Design review of a minibinder against a MORN repeat variant

The binder covers a surface of strands and adjoining loops on a MORN repeat variant from Pseudomonadota, where aromatic and other hydrophobic side chains lie among several lysines. It is a helical minibinder of 89 residues, and it meets this surface mainly through helix 3 and the following loop, with support from helices 2 and 4.

Target sequence: MQGKTRYANGQPVFRQEDELLTYYFKTGLKKAQGRSVAGVMQGEWLFWRETGELWQIGHFRDGVKHGDWLRLARDGSVEKRETFAEGKAVRGAAP

Starting binder sequence: MTDAEFDRLLRPNGNAAALVKAVRETYRARGRMSRAEFRRRISKVLAHANAHLEVLLTNSEGSRGDPVYRRQVGELKALRAVLERLLRQ

Predicted complex (target, then binder):
Amino acid sequence: MQGKTRYANGQPVFRQEDELLTYYFKTGLKKAQGRSVAGVMQGEWLFWRETGELWQIGHFRDGVKHGDWLRLARDGSVEKRETFAEGKAVRGAAP
Amino acid sequence: MTDAEFDRLLRPNGNAAALVKAVRETYRARGRMSRAEFRRRISKVLAHANAHLEVLLTNSEGSRGDPVYRRQVGELKALRAVLERLLRQ
């Protein structure tokens, strides 16, 4: 059924294992991972650079951005933070 | 628009097939629910489609030229366009 979900080089674009959904780069490294049920993303989602470093940590609630969304520098420090409530960014810091 | 016309408008989607199924079922049942309930259900699917699209578009420099990647992005954008059209009616 899902054979058409592979890159031209044969690597999977994504894999659903129970409630865990993983998207991949065409190199085979993880691109994004988190919980998804019937297409509805929930909870913490992790995002990686193609080189393997964690790049972003975010959260979904009922498929909508929720809570803190952090973008990380290559050394792991936080470069950017946005907070969402019900899918809308909450203005808190910058003018 | 008939069910058959709608089914032809709604494209297959490999990485969000459950969402396509949900839209189809909701559209086919539209006469058995209020307009407000129909809009609520379509809006929820739209939010889910946007979440998948964001995941695909994020950090995509190395994949942007890949034809399968571009097709999957296009399929989600097409789904989004159908959902937005339904909400405008």

All structures and binding effects here are computed predictions, not experimental findings. Each variant changes the binder and is compared with the template, the best design up to that point.

The first variant combines p.Pro12Ala and p.Ser63Ala, both in loops. Pro12 has no lasting target contact, and Ser63 only grazes target Tyr7 and Glu50. With both changes in place, the binder is predicted to outperform the starting design, and it becomes the template. Ala12 stays off the target, Ala63 rests against target Lys26, and binder Gln72 gains a hydrogen bond to the backbone of target Lys4. Better seating of the loop may help, but neither change can be credited alone.

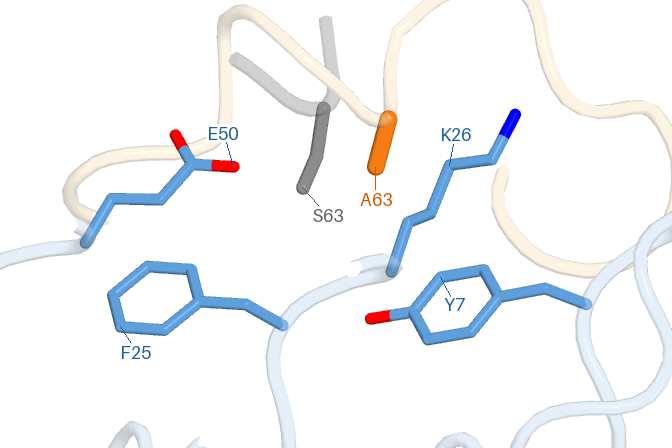
The p.Ser63Ala change, with the old side chain gray, the new one orange, and target Tyr7, Phe25, Lys26 and Glu50 blue. Here and below, any dashes link polar atoms that lie close in one sampled model; the description keeps to bonds found in a majority of the models.

In helix 4, p.Val68Leu enlarges a side chain that lies against target Arg6. In the model, the change appears to be neutral, and the template stands. Leu68 also reaches target Tyr7 and Ala8, so a wider contact does not necessarily bring a benefit.

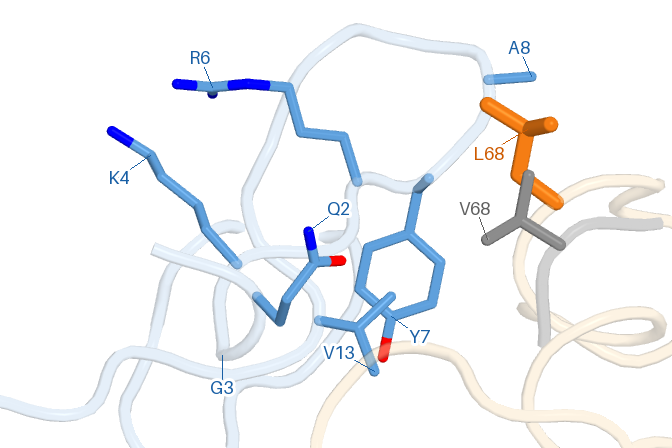
The p.Val68Leu change beside target Arg6, Tyr7, Ala8 and Val13.

The loop change p.Asp66Leu replaces an aspartate that touches target Tyr7, hydrogen-bonds to the backbone of target Ala8 and forms a salt bridge with target Lys26. The variant's predicted grip loosens sharply, and Asp66 stays. No reliable bound arrangement emerges. A purely hydrophobic side chain probably suits this polar spot poorly.

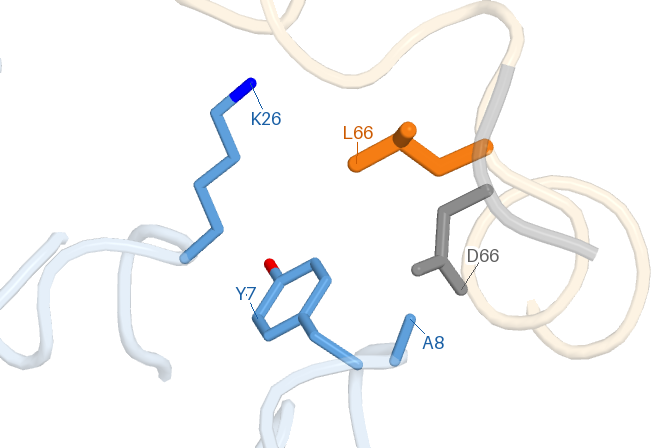
The p.Asp66Leu change with target Tyr7, Ala8 and Lys26.

In helix 4, p.Gln72Asn shortens a residue that bonds to the backbone of target Lys4 and leans on target Val13. The computed effect on binding is negligible, and Gln72 is retained. Asn72 only brushes those residues, which suggests that the glutamine's contacts contribute little.

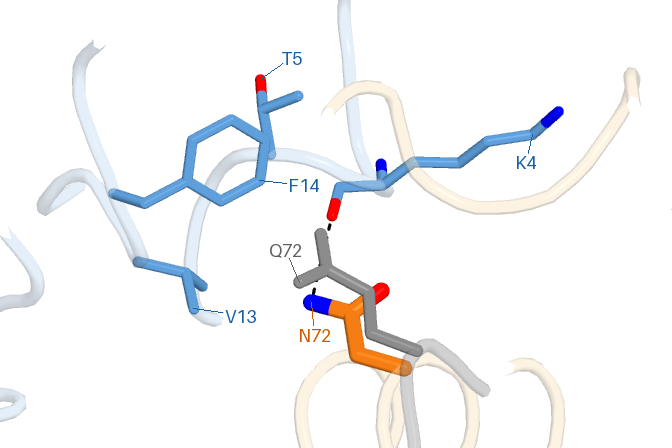
The p.Gln72Asn change near target Lys4, Thr5, Val13 and Phe14.

The change p.Gly62Trp adds a large ring to a loop position that scarcely meets target Lys26. For binding, it is predicted to be detrimental, and it is dropped. Trp62 lies against target Tyr7, Phe25, Lys26 and Glu50 and hydrogen-bonds to that glutamate. These contacts do not explain the loss; the loop may need glycine's backbone freedom.

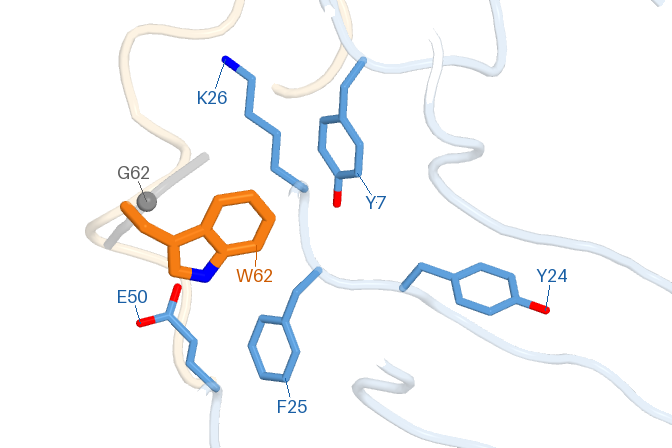
The p.Gly62Trp change among target Tyr7, Phe25, Lys26 and Glu50.

In helix 3, p.Glu54Val replaces the salt-bridge partner of target Lys65. With valine in place, the binder is predicted to underperform the template by far, so Glu54 stays. The variant cannot be placed on the target with confidence. Loss of the charge pair is a likely cause, perhaps compounded by valine's low preference for helices.

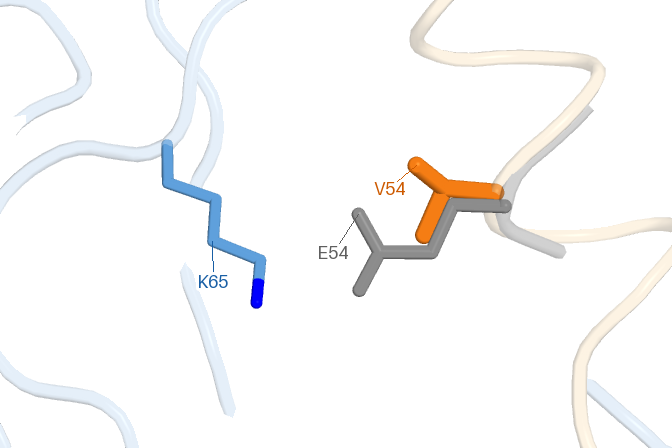
The p.Glu54Val change beside target Lys65.

In helix 2, p.Asn15Gln lengthens a residue that touches target Phe14 and hydrogen-bonds to target Tyr23. In the model, it appears to boost binding, and it joins the template. Gln15 lies against target Leu21 instead, while binder Asn13 and Val68 gain contacts with target Gly3 and Thr5, respectively. The longer reach may let this edge settle more favorably, even without the hydrogen bond.

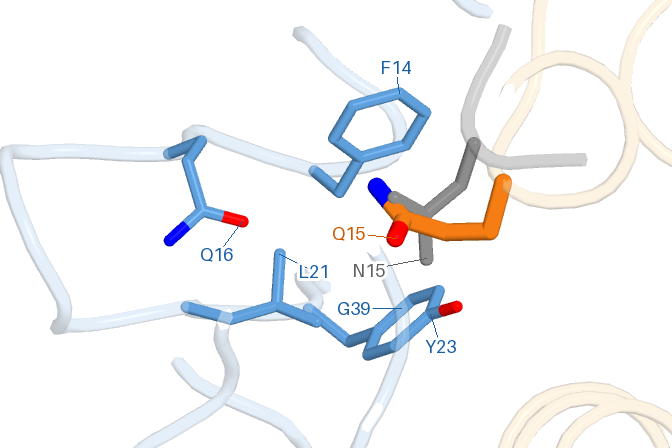
The p.Asn15Gln change with target Phe14, Gln16, Leu21 and Tyr23.

The next variant pairs p.Asn13Val, in a loop, with p.Ala47Asn, in helix 3. Asn13 rests on target Gly3 and Lys4, while Ala47 skims target Gly63 and Val64. The modelled grip loosens, and neither change is kept. Asn47 sits more firmly on its neighbors, but Val13 has no steady partner, and binder Val68 leaves target Thr5. The losses may outweigh the gain, though the two effects cannot be separated.

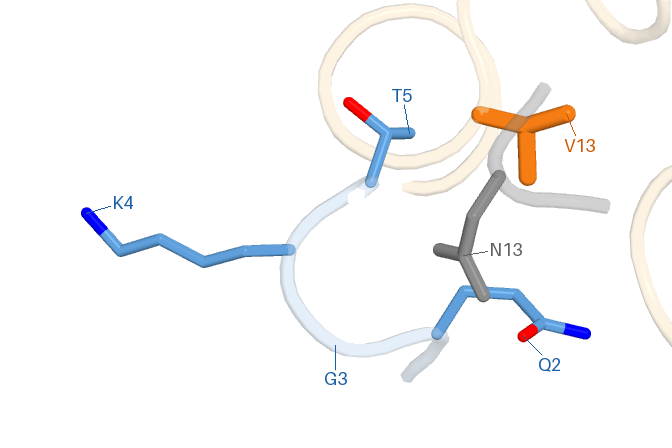
The p.Asn13Val change near target Gln2, Gly3, Lys4 and Thr5.

In helix 3, p.Leu56Val shortens a residue that packs against target Tyr23 and bonds through its backbone to target Lys31. The computed effect on binding is strongly unfavorable, and Leu56 stays. Val56 keeps both interactions, but the surroundings shift: binder Val55 gains target Met41 and Phe47, while binder Asn13, Ala51 and Val68 lose contacts. The shorter, beta-branched side chain may force the helix to sit differently.

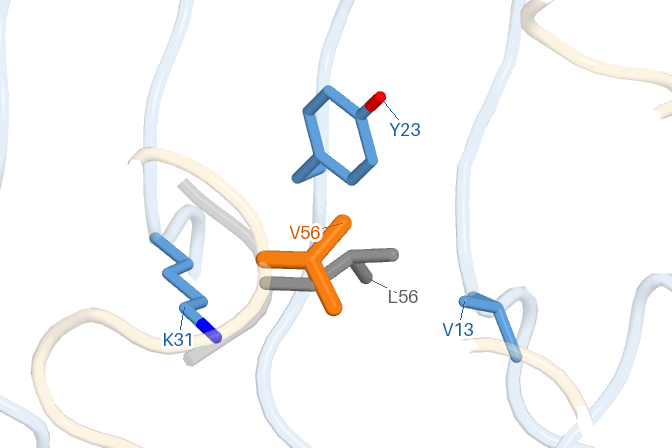
The p.Leu56Val change with target Val13, Tyr23 and Lys31.

The change p.Glu84Arg reverses the charge of a helix 4 residue with no persistent target contact. For binding, it is predicted to be neutral, and the template is unchanged. Arg84 is also clear of the target, presumably too distant to matter.

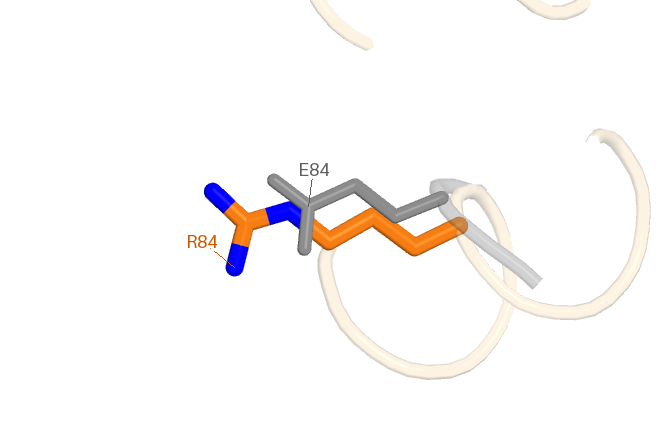
The p.Glu84Arg change, with no target residue close enough to draw.

Back in the loop, p.Asp66Thr replaces the aspartate that engages target Tyr7, Ala8 and Lys26. With threonine in place, the binder is predicted to match the template, which keeps Asp66. Thr66 touches target Tyr7 and Lys26 without the hydrogen bond or salt bridge, and nearby contacts rearrange, with binder Val68 gaining target Tyr7 and Val13. Set against leucine, this suggests that polarity matters more here than charge.

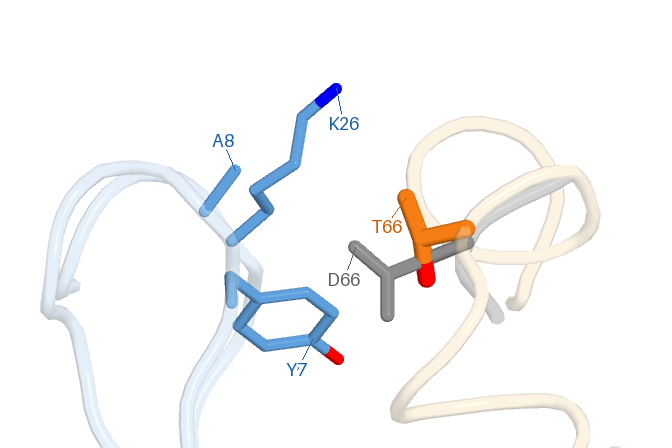
The p.Asp66Thr change beside target Tyr7, Ala8 and Lys26.

In helix 3, p.His52Val removes a ring that hydrogen-bonds to target Tyr23 and the backbone of target Gly39, and rests on target Met41. In the model, it appears to compromise binding severely, and it is discarded. Val52 hardly reaches target Tyr23 and Met41, and the contacts of helix 2 shift. Histidine probably supplies a combination of fit and hydrogen bonding that valine cannot.

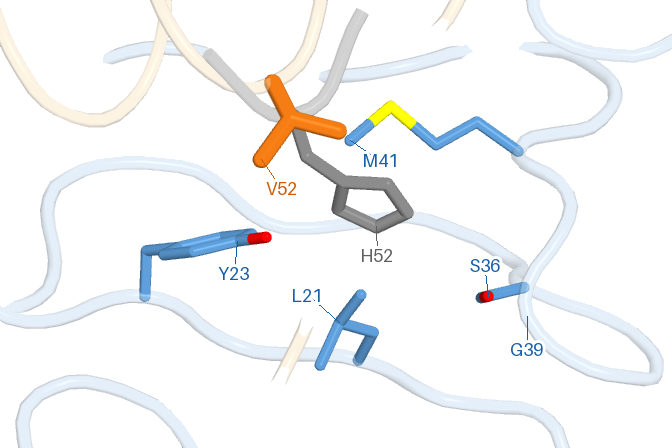
The p.His52Val change among target Leu21, Tyr23, Gly39 and Met41.

In helix 4, p.Gln72Arg replaces a glutamine that, in this template, lies against target Val13 and Phe14. The predicted grip loosens greatly, and Gln72 stays. Arg72 makes only glancing contact with target Lys4, Thr5 and Phe14, and binder Asn13 and Val68 lose contacts nearby. Since asparagine is tolerated, the likely trouble is added bulk or positive charge near target Lys4.

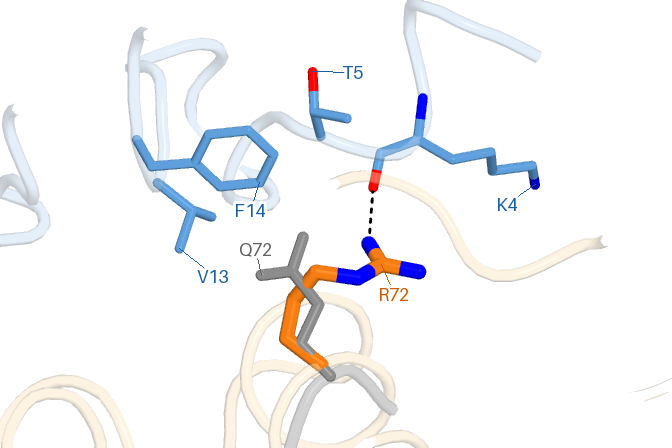
The p.Gln72Arg change with target Lys4, Thr5, Val13 and Phe14.

In helix 3, p.His48Ala trims a residue that touches target Val40 and Gly63 and hydrogen-bonds to the backbone of target Asp62. The computed effect on binding is favorable, and the variant becomes the template. Ala48 still touches target Val40, and binder Lys44 now reaches target Val40 and Asp62. Alanine may make room for that lysine while also supporting the helix.

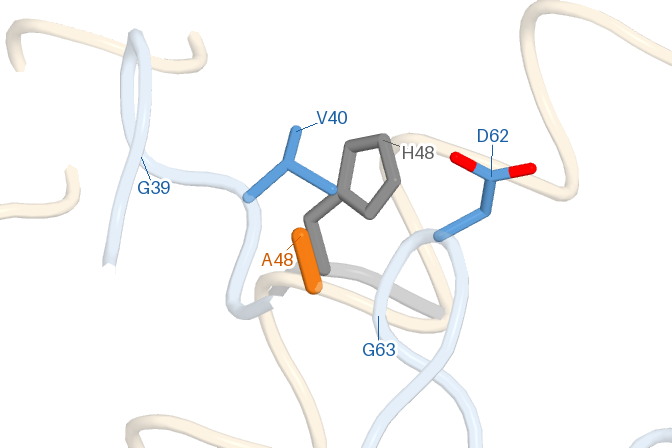
The p.His48Ala change near target Gly39, Val40, Asp62 and Gly63.

Another variant combines p.Gly14Pro, in a loop, with p.Leu76Tyr, in helix 4. Gly14 grazes target Thr5 and Phe14, and Leu76 has no stable contact. For binding, the pair is predicted to be detrimental and is not carried forward. Pro14 meets target Met1, and Tyr76 brushes target Tyr23. Binder Gln15 moves from target Leu21 to Phe14 and Tyr23, while binder Lys44 loses target Val40 and its salt bridge with target Asp62. Either change could drive this apparently costly shift.

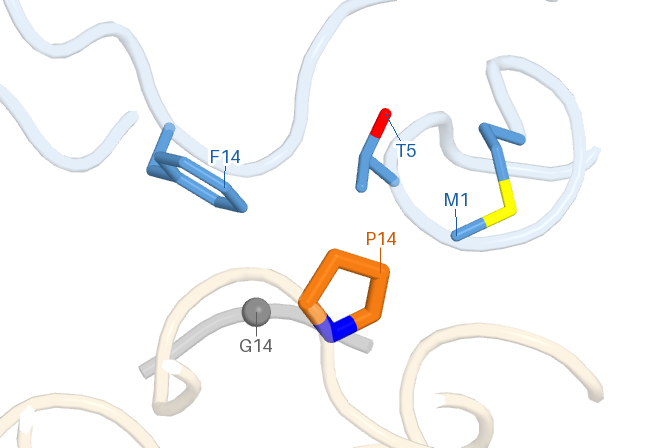
The p.Gly14Pro change beside target Met1, Thr5 and Phe14.

The changes p.Gln15Val and p.His52Leu alter helices 2 and 3 together. Gln15 touches target Leu21, and His52 engages target Tyr23, Gly39 and Met41. With both changes in place, the binder is predicted to fall far below the template, which stands. Val15 meets target Phe14 and Tyr23, while Leu52 keeps only target Met41. Loss of the histidine's hydrogen bonds would fit the p.His52Val result, but Val15 may share the blame.

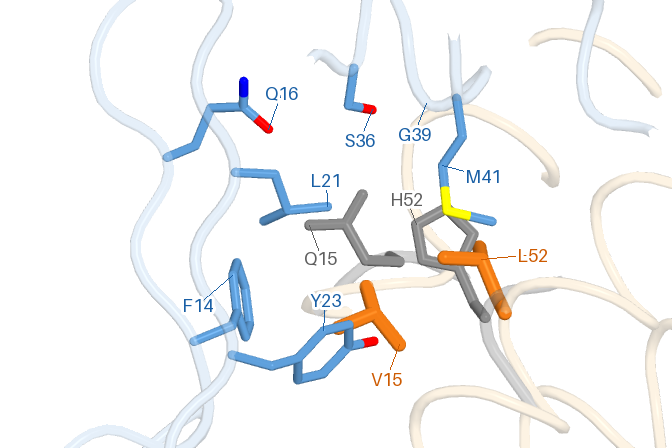
The p.His52Leu and p.Gln15Val changes with target Phe14, Leu21, Tyr23, Gly39 and Met41.

The loop change p.Asp66Glu lengthens the acidic side chain that meets target Tyr7, Ala8 and Lys26. In the model, it appears to be neutral, and Asp66 is retained. Glu66 preserves the packing, hydrogen bond and salt bridge, consistent with a site that accepts polar residues of different lengths.

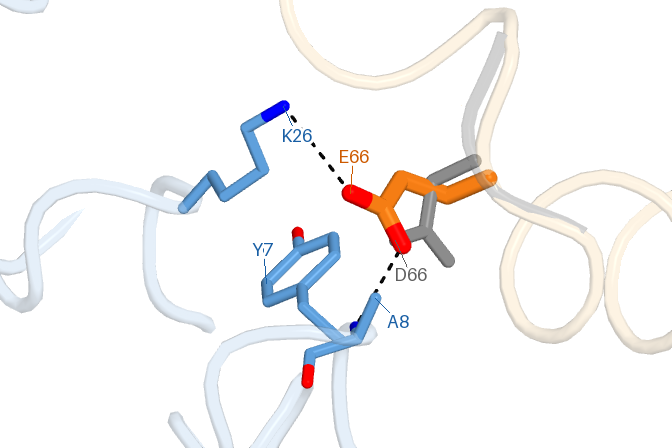
The p.Asp66Glu change near target Tyr7, Ala8 and Lys26.

In helix 3, p.Leu56Phe enlarges the leucine that lies on target Tyr23 and bonds through its backbone to target Lys31. The modelled grip loosens, and Leu56 stays. Phe56 keeps those interactions and adds target Val13, but binder Tyr69 loses target Tyr7. With valine also disfavored, the position seems to select for leucine's shape.

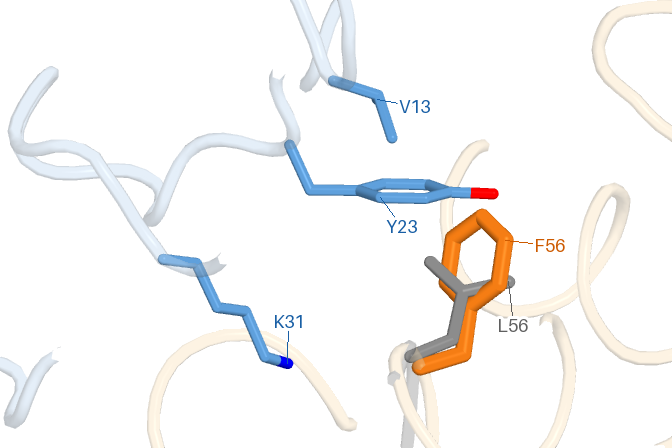
The p.Leu56Phe change beside target Val13, Tyr23 and Lys31.

The best design carries p.Pro12Ala, p.Asn15Gln, p.His48Ala and p.Ser63Ala. It is predicted to bind far better than the starting design, and its interface is modelled with confidence.

Final binder sequence: MTDAEFDRLLRANGQAAALVKAVRETYRARGRMSRAEFRRRISKVLAAANAHLEVLLTNSEGARGDPVYRRQVGELKALRAVLERLLRQ

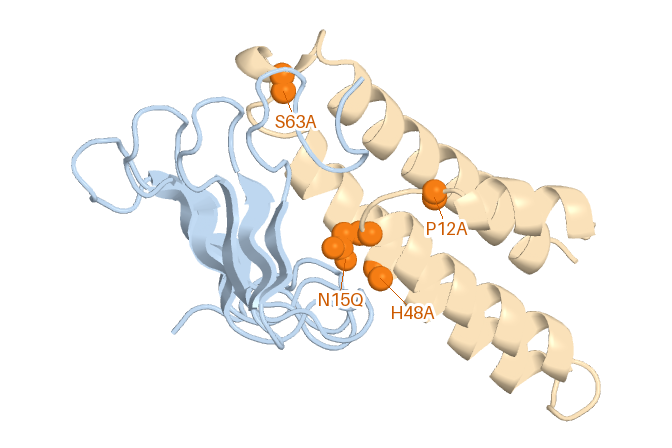
The final complex, with the target pale blue, the binder pale orange and side chains that differ from the start as orange spheres.

The predictions favor an interface carried by binder helix 3: histidine at 52 to bond with target Tyr23 and Gly39, glutamate at 54 to pair with target Lys65, and leucine at 56 to fit against target Tyr23. Around this core they favor glutamine at binder position 15, alanine at 48 with Lys44 free to reach target Asp62, and the alanines at 12 and 63, tested only together. Binder position 62 does better as glycine than as tryptophan, 66 suits a polar or acidic side chain, and 72 suits a neutral amide.

On the binder, the predictions argue against aliphatic replacements at 52, 54 and 66, valine or phenylalanine at 56, and arginine at 72. They also caution against adding bulk merely to touch more of the target, whose surface appears to reward matching shape and polarity.